Student: How does a nanobody grip a helical surface where exposed tryptophans and leucines lie among charged side chains? The target is a winged helix-turn-helix domain-containing protein from Candidatus Firestonebacteria.

Target sequence: MIQEFLSSPGKIWTYLREHGESSVYKMKKDLSMTDSMLYIGIGWLAKEGKLDIRRDDGSLKVRLIQ

Starting nanobody: QVQLQESGGGLVQPGGSLRLSCAASGSVSFILVAGWYRQAPGKQREQVATIFADDDTKYADSVKGRFTISRDNAKNTVYLQMNSLKPEDTAVYYCNAFLYSSLYGLQDSWGQGTQVTVSS

Tutor: It has to cover the greasy parts while giving buried polar groups a partner. All structures and outcomes here come from computation, with no experimental measurement. Numbering runs sequentially along each chain, without an antibody scheme. Each step is compared with the reference, the best design so far.

Student: What do A53S and L106R do? Binder Ala53 in CDR2 touches target Ser7 and hydrogen-bonds through its backbone to Gln3. Leu106 in CDR3 rests against target Glu48 and Lys50, with backbone hydrogen bonds to both.

Tutor: The pair underperforms in silico, so the start remains the reference. No reliable pose emerges, and neither mutation can be singled out.

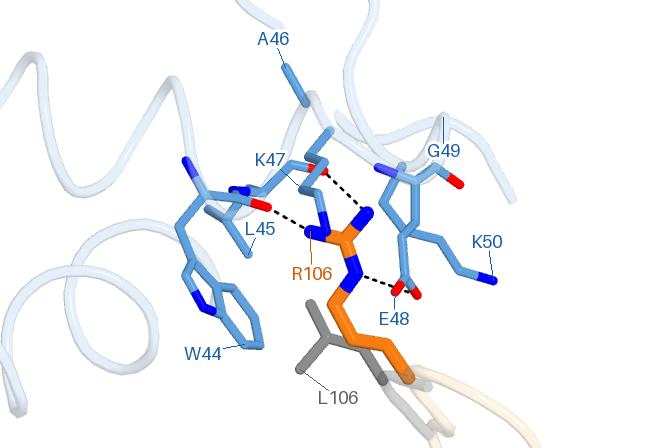
L106R near target Glu48 and Lys50, with the old side chain gray, the new one orange and target residues blue. Here and below, any dashes link polar atoms that lie close in one sampled model; the description keeps to bonds found in a majority of the models.

Student: And F30W? Phe30 in CDR1 has no lasting contact with the target.

Tutor: This design is more likely to bind, by the model, and becomes the reference. Trp30 lies against target Leu6 and Trp44, while binder Leu32 gains target Pro9. The larger ring probably reaches a hydrophobic patch that phenylalanine misses.

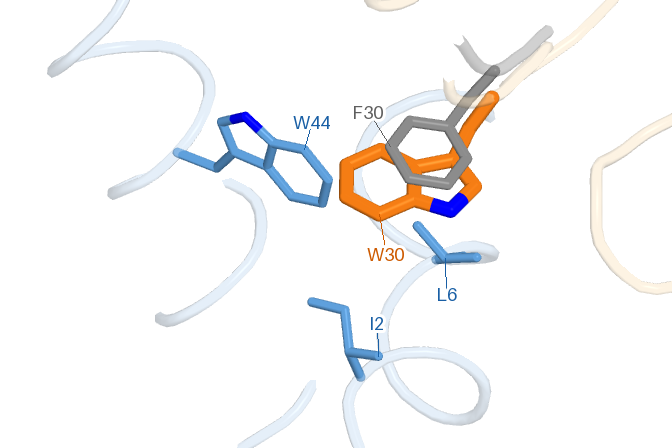
F30W with target Ile2, Leu6 and Trp44.

Student: What about F52N with D54E in CDR2? Phe52 covers target Gly10, Lys11 and Thr14; Asp54 touches Ser7 and forms a salt bridge with Lys11.

Tutor: They underperform badly in silico, with no dependable pose. Losing the ring or lengthening the acid could each disturb the fit around target Lys11.

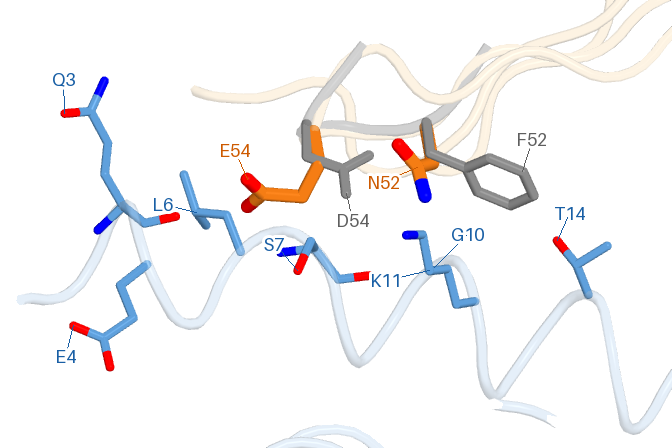
F52N and D54E laid onto the earlier pose, near target Ser7, Gly10, Lys11 and Thr14.

Student: Suppose that same Phe52 changes through F52V, alongside D108L? Asp108 in CDR3 leans on target Trp13.

Tutor: Binding is much less likely, by the model, which cannot place this variant confidently. Valine may cover too little of the helix, though the lost acid could matter too.

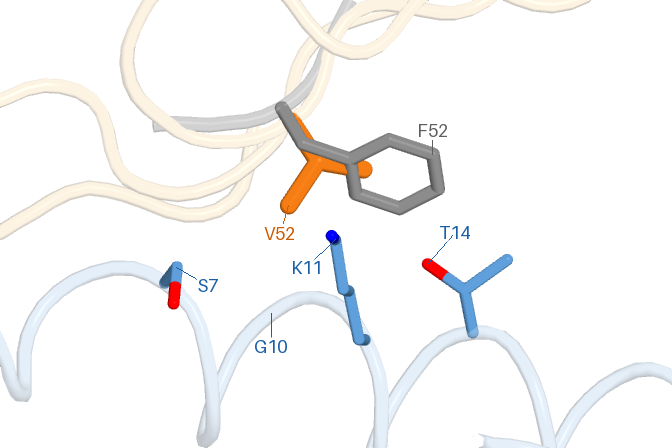
F52V laid onto the earlier pose, near target Gly10, Lys11 and Thr14.

Student: And D54L with Y100E? Asp54 pairs with target Lys11, and Tyr100 in CDR3 sits against target Trp44.

Tutor: In silico, the variant underperforms by a wide margin and has no trustworthy pose. It gives up both a salt bridge and an aromatic contact, and either might account for that.

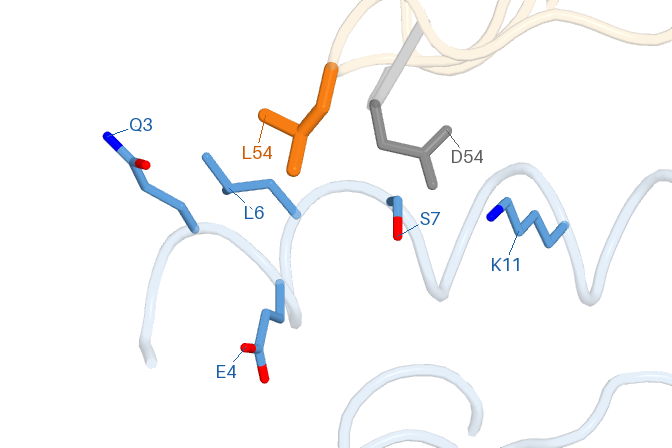
D54L with target Gln3, Ser7 and Lys11.

Student: What does L106Q do? Leu106 now touches target Leu45 as well as Glu48 and Lys50, with its backbone bonds in place.

Tutor: It performs about equally in silico, so the reference keeps leucine. Gln106 retains both backbone bonds but packs only against Glu48. Binder Leu32 picks up target Trp44, and binder Phe98 picks up Lys50. The backbone may matter more here than a greasy side chain.

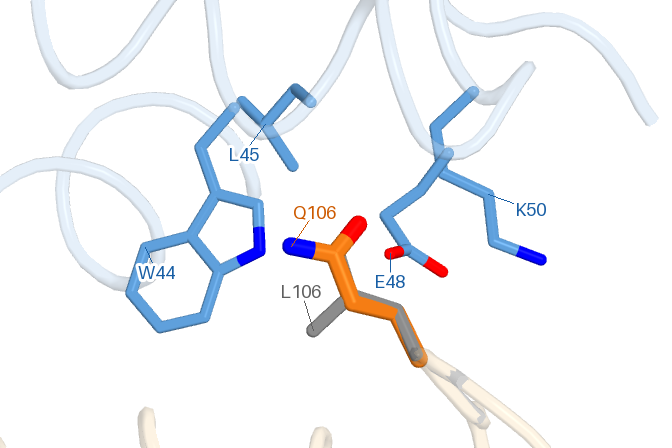
L106Q with target Leu45, Glu48 and Lys50.

Student: How about V33Q? Val33 in CDR1 nestles against target Gly10 and Trp13.

Tutor: This one is far less likely to bind, by the model, and no convincing pose appears. Glycine lets a partner come very close to the helix, probably leaving little room for a long polar side chain.

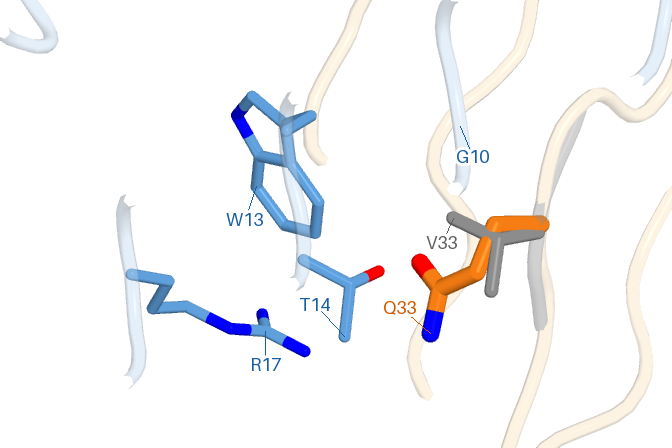
V33Q with target Gly10, Trp13 and Thr14.

Student: What happens with L32T and F52H? Leu32 in CDR1 touches target Pro9, and Phe52 spans Gly10, Lys11 and Thr14.

Tutor: Together they outperform the reference in silico and replace it. Thr32 touches target Gly10 and hydrogen-bonds to the backbone of Leu6 and Gly10, while His52 keeps only Lys11. Binder Trp30 also bonds to the Leu6 backbone, Asp54 reaches target Gln3, and Leu106 stops packing against Lys50. The new hydrogen bonds may explain the gain, but this step cannot divide the credit.

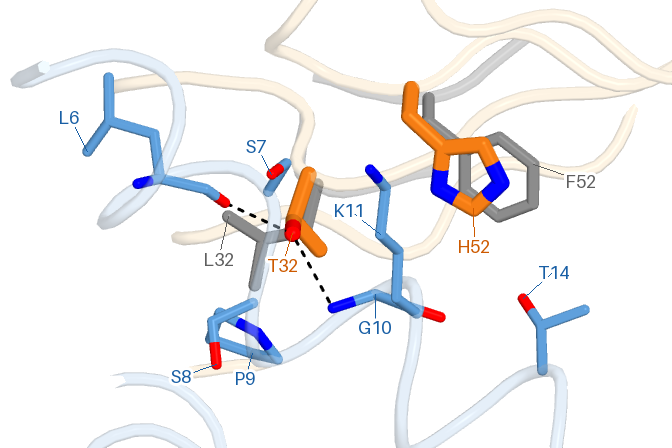
L32T and F52H with target Leu6, Pro9, Gly10 and Lys11.

Student: Then T32V, where Thr32 bonds to the target backbone at Leu6 and Gly10?

Tutor: It underperforms sharply in silico, without a credible pose. Valine has nearly threonine's shape but no hydroxyl, which suggests that the hydrogen bonds are what count.

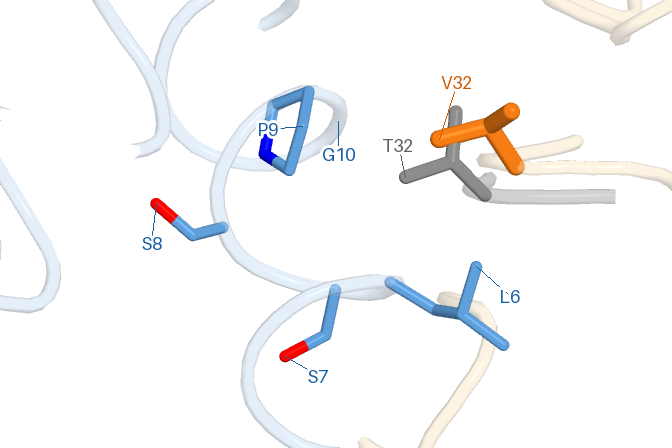
T32V with target Leu6, Pro9 and Gly10.

Student: And D56S with F98D? Asp56 in CDR2 forms a salt bridge with target Lys11; Phe98 in CDR3 lies on target Trp13 and Leu45.

Tutor: By the model, they make binding much less likely, and the pose is uncertain. One removes a charge pair and the other brings charge to a hydrophobic patch; either could be costly.

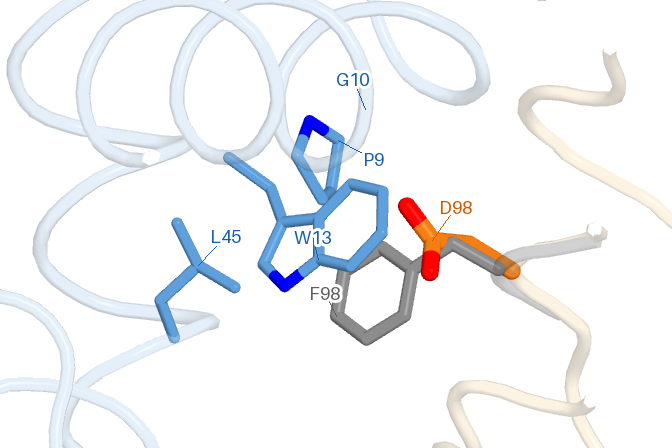
F98D laid onto the earlier pose, near target Trp13 and Leu45.

Student: What if F98N alone replaces that ring on target Trp13 and Leu45?

Tutor: The design underperforms heavily in silico. Asn98 touches and hydrogen-bonds to Trp13 but loses Leu45. Binder Val33 gains target Thr14, and Asp108 forms a salt bridge with target Arg17. Those additions apparently cannot replace the lost hydrophobic cover.

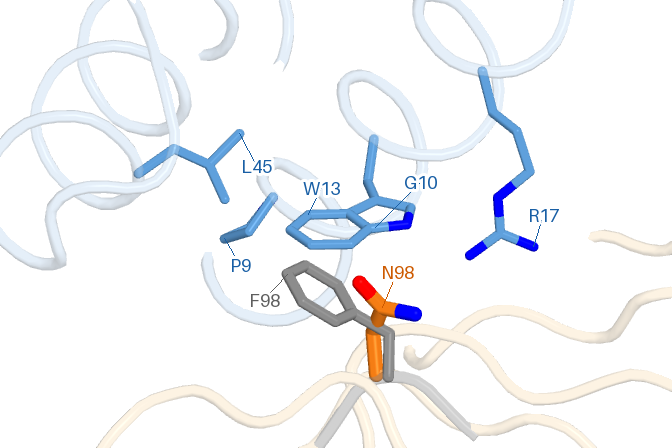
F98N with target Trp13, Arg17 and Leu45.

Student: And F98L, at the same spot?

Tutor: It is about as likely to bind, by the model, and Phe98 stays in the reference. Leu98 touches target Trp13 and, like asparagine, misses Leu45. So nonpolar character seems more important than a ring or the Leu45 contact itself.

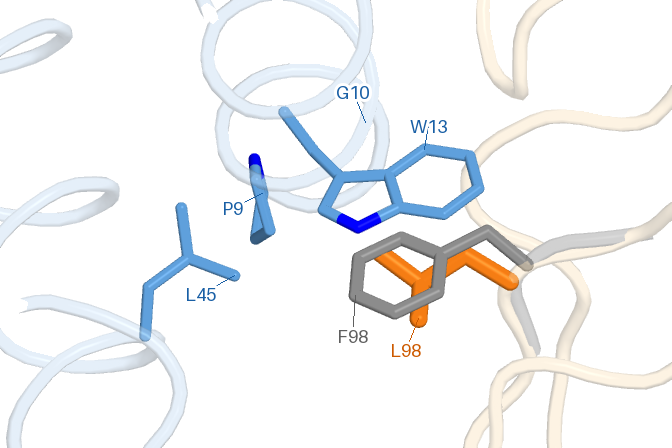
F98L with target Trp13 and Leu45.

Student: What does T32L do, putting the original residue where Thr32 bonds to the target backbone?

Tutor: It greatly underperforms the reference in silico. Leu32 touches target Pro9 without those bonds. Binder Trp30 loses its bond to Leu6 and Asp54 loses Gln3, although Leu106 regains packing on target Leu45 and Lys50. Because His52 is still present, this points to threonine as the source of the earlier gain.

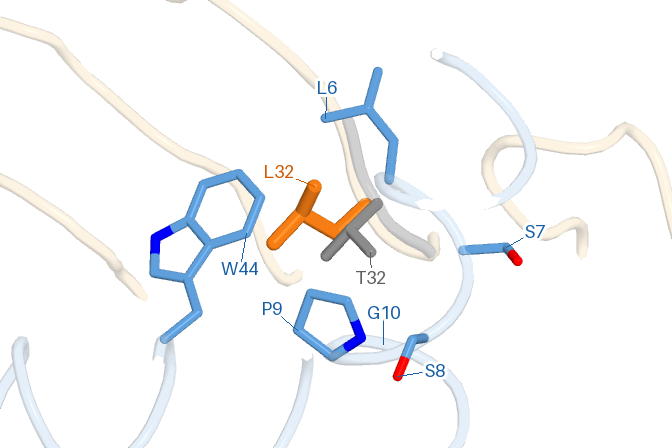
T32L with target Leu6, Pro9 and Gly10.

Student: How do D55N and F98W fare? Asp55 in CDR2 only grazes target Gln3, while Phe98 covers Trp13 and Leu45.

Tutor: The pair is far less likely to bind, by the model. Asn55 makes no stable contact. Trp98 keeps target Trp13 and Leu45 and adds Lys50, but binder Asn96 loses its hydrogen bond to target Arg17, Leu106 its bond to Lys50, and Asp108 its contact with Trp13. The bulky ring may displace its neighbours, though D55N could contribute.

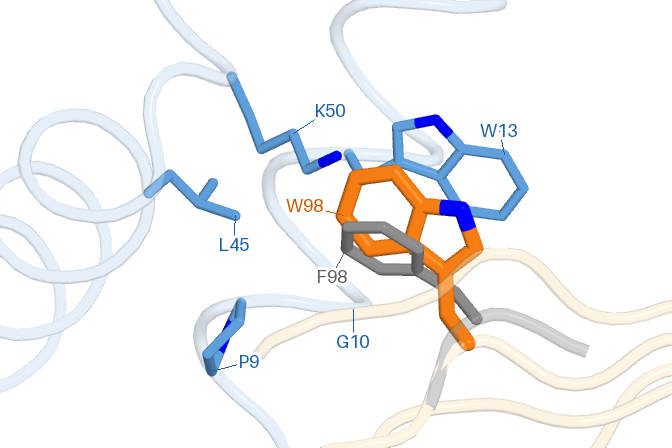
F98W with target Trp13, Leu45 and Lys50.

Student: And T32F with A53N? Thr32 bonds to the target backbone at Leu6 and Gly10, and Ala53 now sits against target Leu6 and Ser7.

Tutor: They underperform severely in silico and yield no reliable pose. Both add bulk close to the helix, and losing the hydroxyl may be enough by itself.

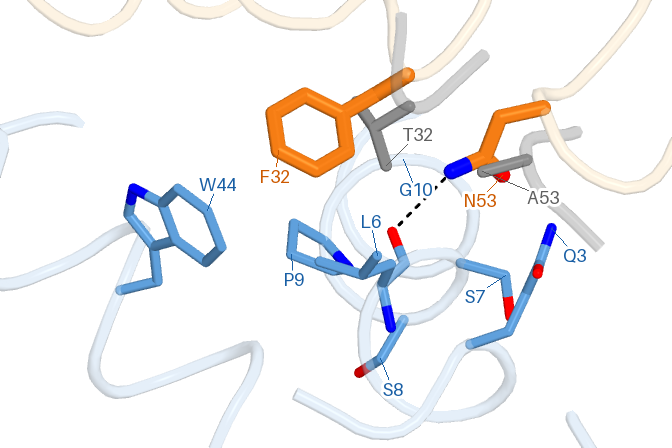
T32F and A53N with target Leu6, Ser7 and Gly10.

Student: What about D54E with D55S? Asp54 touches target Gln3 and Ser7 and pairs with Lys11; Asp55 just brushes Gln3.

Tutor: Binding becomes much less likely, by the model, with no settled pose. Glutamate keeps the charge, so its extra length may be the trouble, but the serine's effect cannot be separated out.

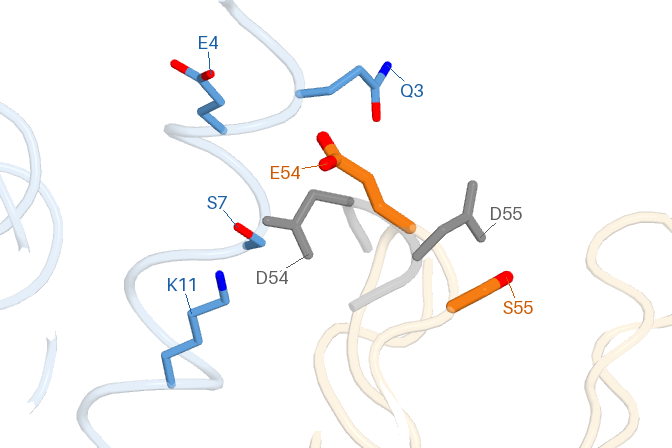
D54E and D55S with target Gln3, Ser7 and Lys11.

Student: And D56P, replacing the other acid paired with target Lys11?

Tutor: In silico it underperforms drastically, and the pose is unresolved. Proline removes the charge and constrains the backbone, so it may spoil both the salt bridge and the CDR2 turn.

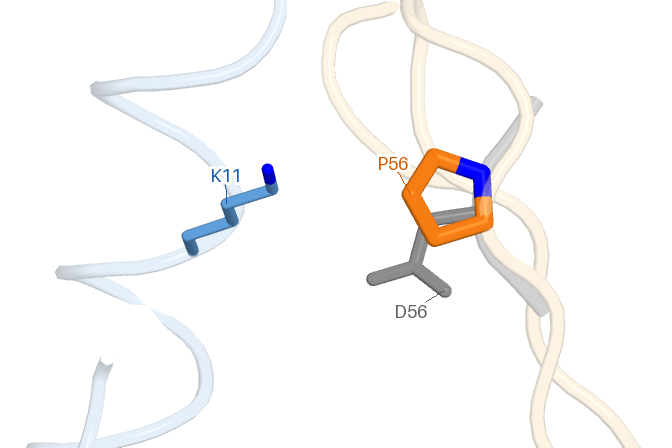
D56P with target Lys11.

Student: How about D54H with L106K? Asp54 meets target Gln3, Ser7 and Lys11; Leu106 touches Glu48 and makes backbone bonds to Glu48 and Lys50.

Tutor: This variant is far less likely to bind, by the model, and lacks a dependable pose. Histidine gives up the negative charge beside target Lys11, while the new lysine might repel target Lys50. Either explanation is tentative.

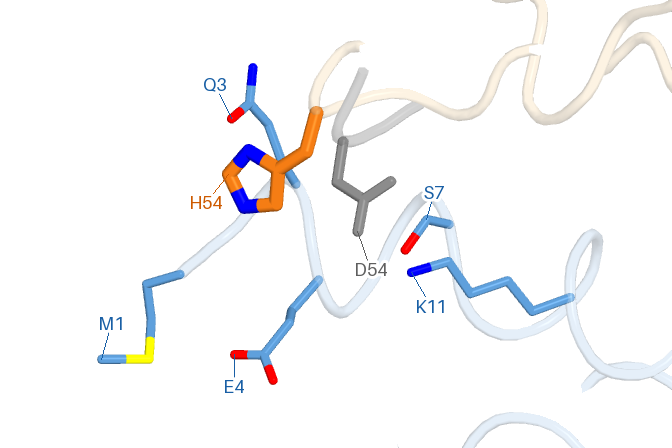
D54H laid onto the earlier pose, near target Gln3, Ser7 and Lys11.

Student: And H52F with F98M? His52 touches only target Lys11, and Phe98 rests on Trp13 and Leu45.

Tutor: The combination strongly outperforms the reference in silico and takes its place. Phe52 again covers target Gly10, Lys11 and Thr14, and Met98 reaches Trp13, Leu45 and Lys50. Binder Leu106 gains target Trp44 and Leu45 but loses its bond to Lys50, which now forms a salt bridge with binder Asp108. The restored ring and the flexible methionine may both improve the fit; neither is isolated.

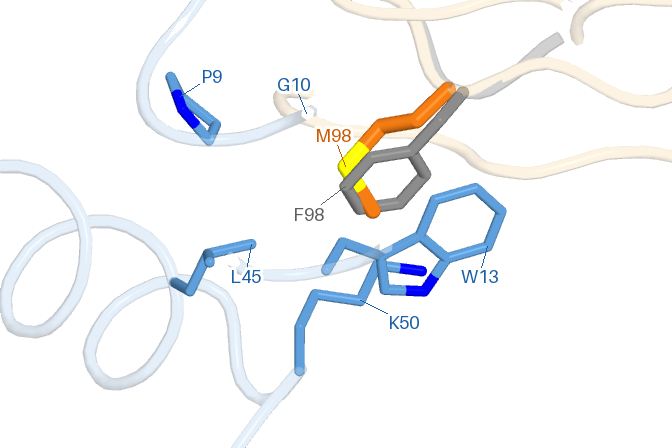
F98M with target Trp13, Leu45 and Lys50.

Student: Which design comes out best overall?

Tutor: That one, carrying F30W, L32T and F98M. It has a confidently predicted interface and is far more likely to bind than the start, by the model.

Final nanobody: QVQLQESGGGLVQPGGSLRLSCAASGSVSWITVAGWYRQAPGKQREQVATIFADDDTKYADSVKGRFTISRDNAKNTVYLQMNSLKPEDTAVYYCNAMLYSSLYGLQDSWGQGTQVTVSS

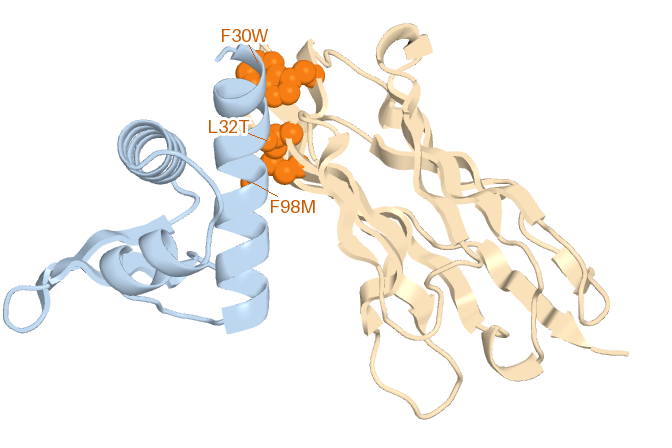
The whole final complex, with the target pale blue, the binder pale orange and side chains that differ from the start as orange spheres.

Student: So what does this target want from a binder?

Tutor: In CDR1, the predictions favor tryptophan at 30 against target Leu6 and Trp44, threonine at 32 bonding to the helix backbone, and compact valine at 33 beside target Gly10 and Trp13. In CDR2, they favor Phe52 along the helix, small Ala53, and Asp54 and Asp56 paired with target Lys11, though that evidence comes mostly from combined mutations. Binder Lys58 and Asn96 meet target Glu18 and Arg17, but neither is varied.

In CDR3, they favor a moderately sized nonpolar residue at 98 over target Trp13, with methionine in the best design. Binder Tyr100 covers target Trp44, Asp108 pairs with Lys50, and position 106 offers a backbone bond to Glu48, tolerating glutamine as well as leucine. The predictions argue against losing the hydroxyl at 32, a long polar residue at 33, a small polar one at 98 and proline at 56, and less firmly against tryptophan at 98 or replacing Asp54.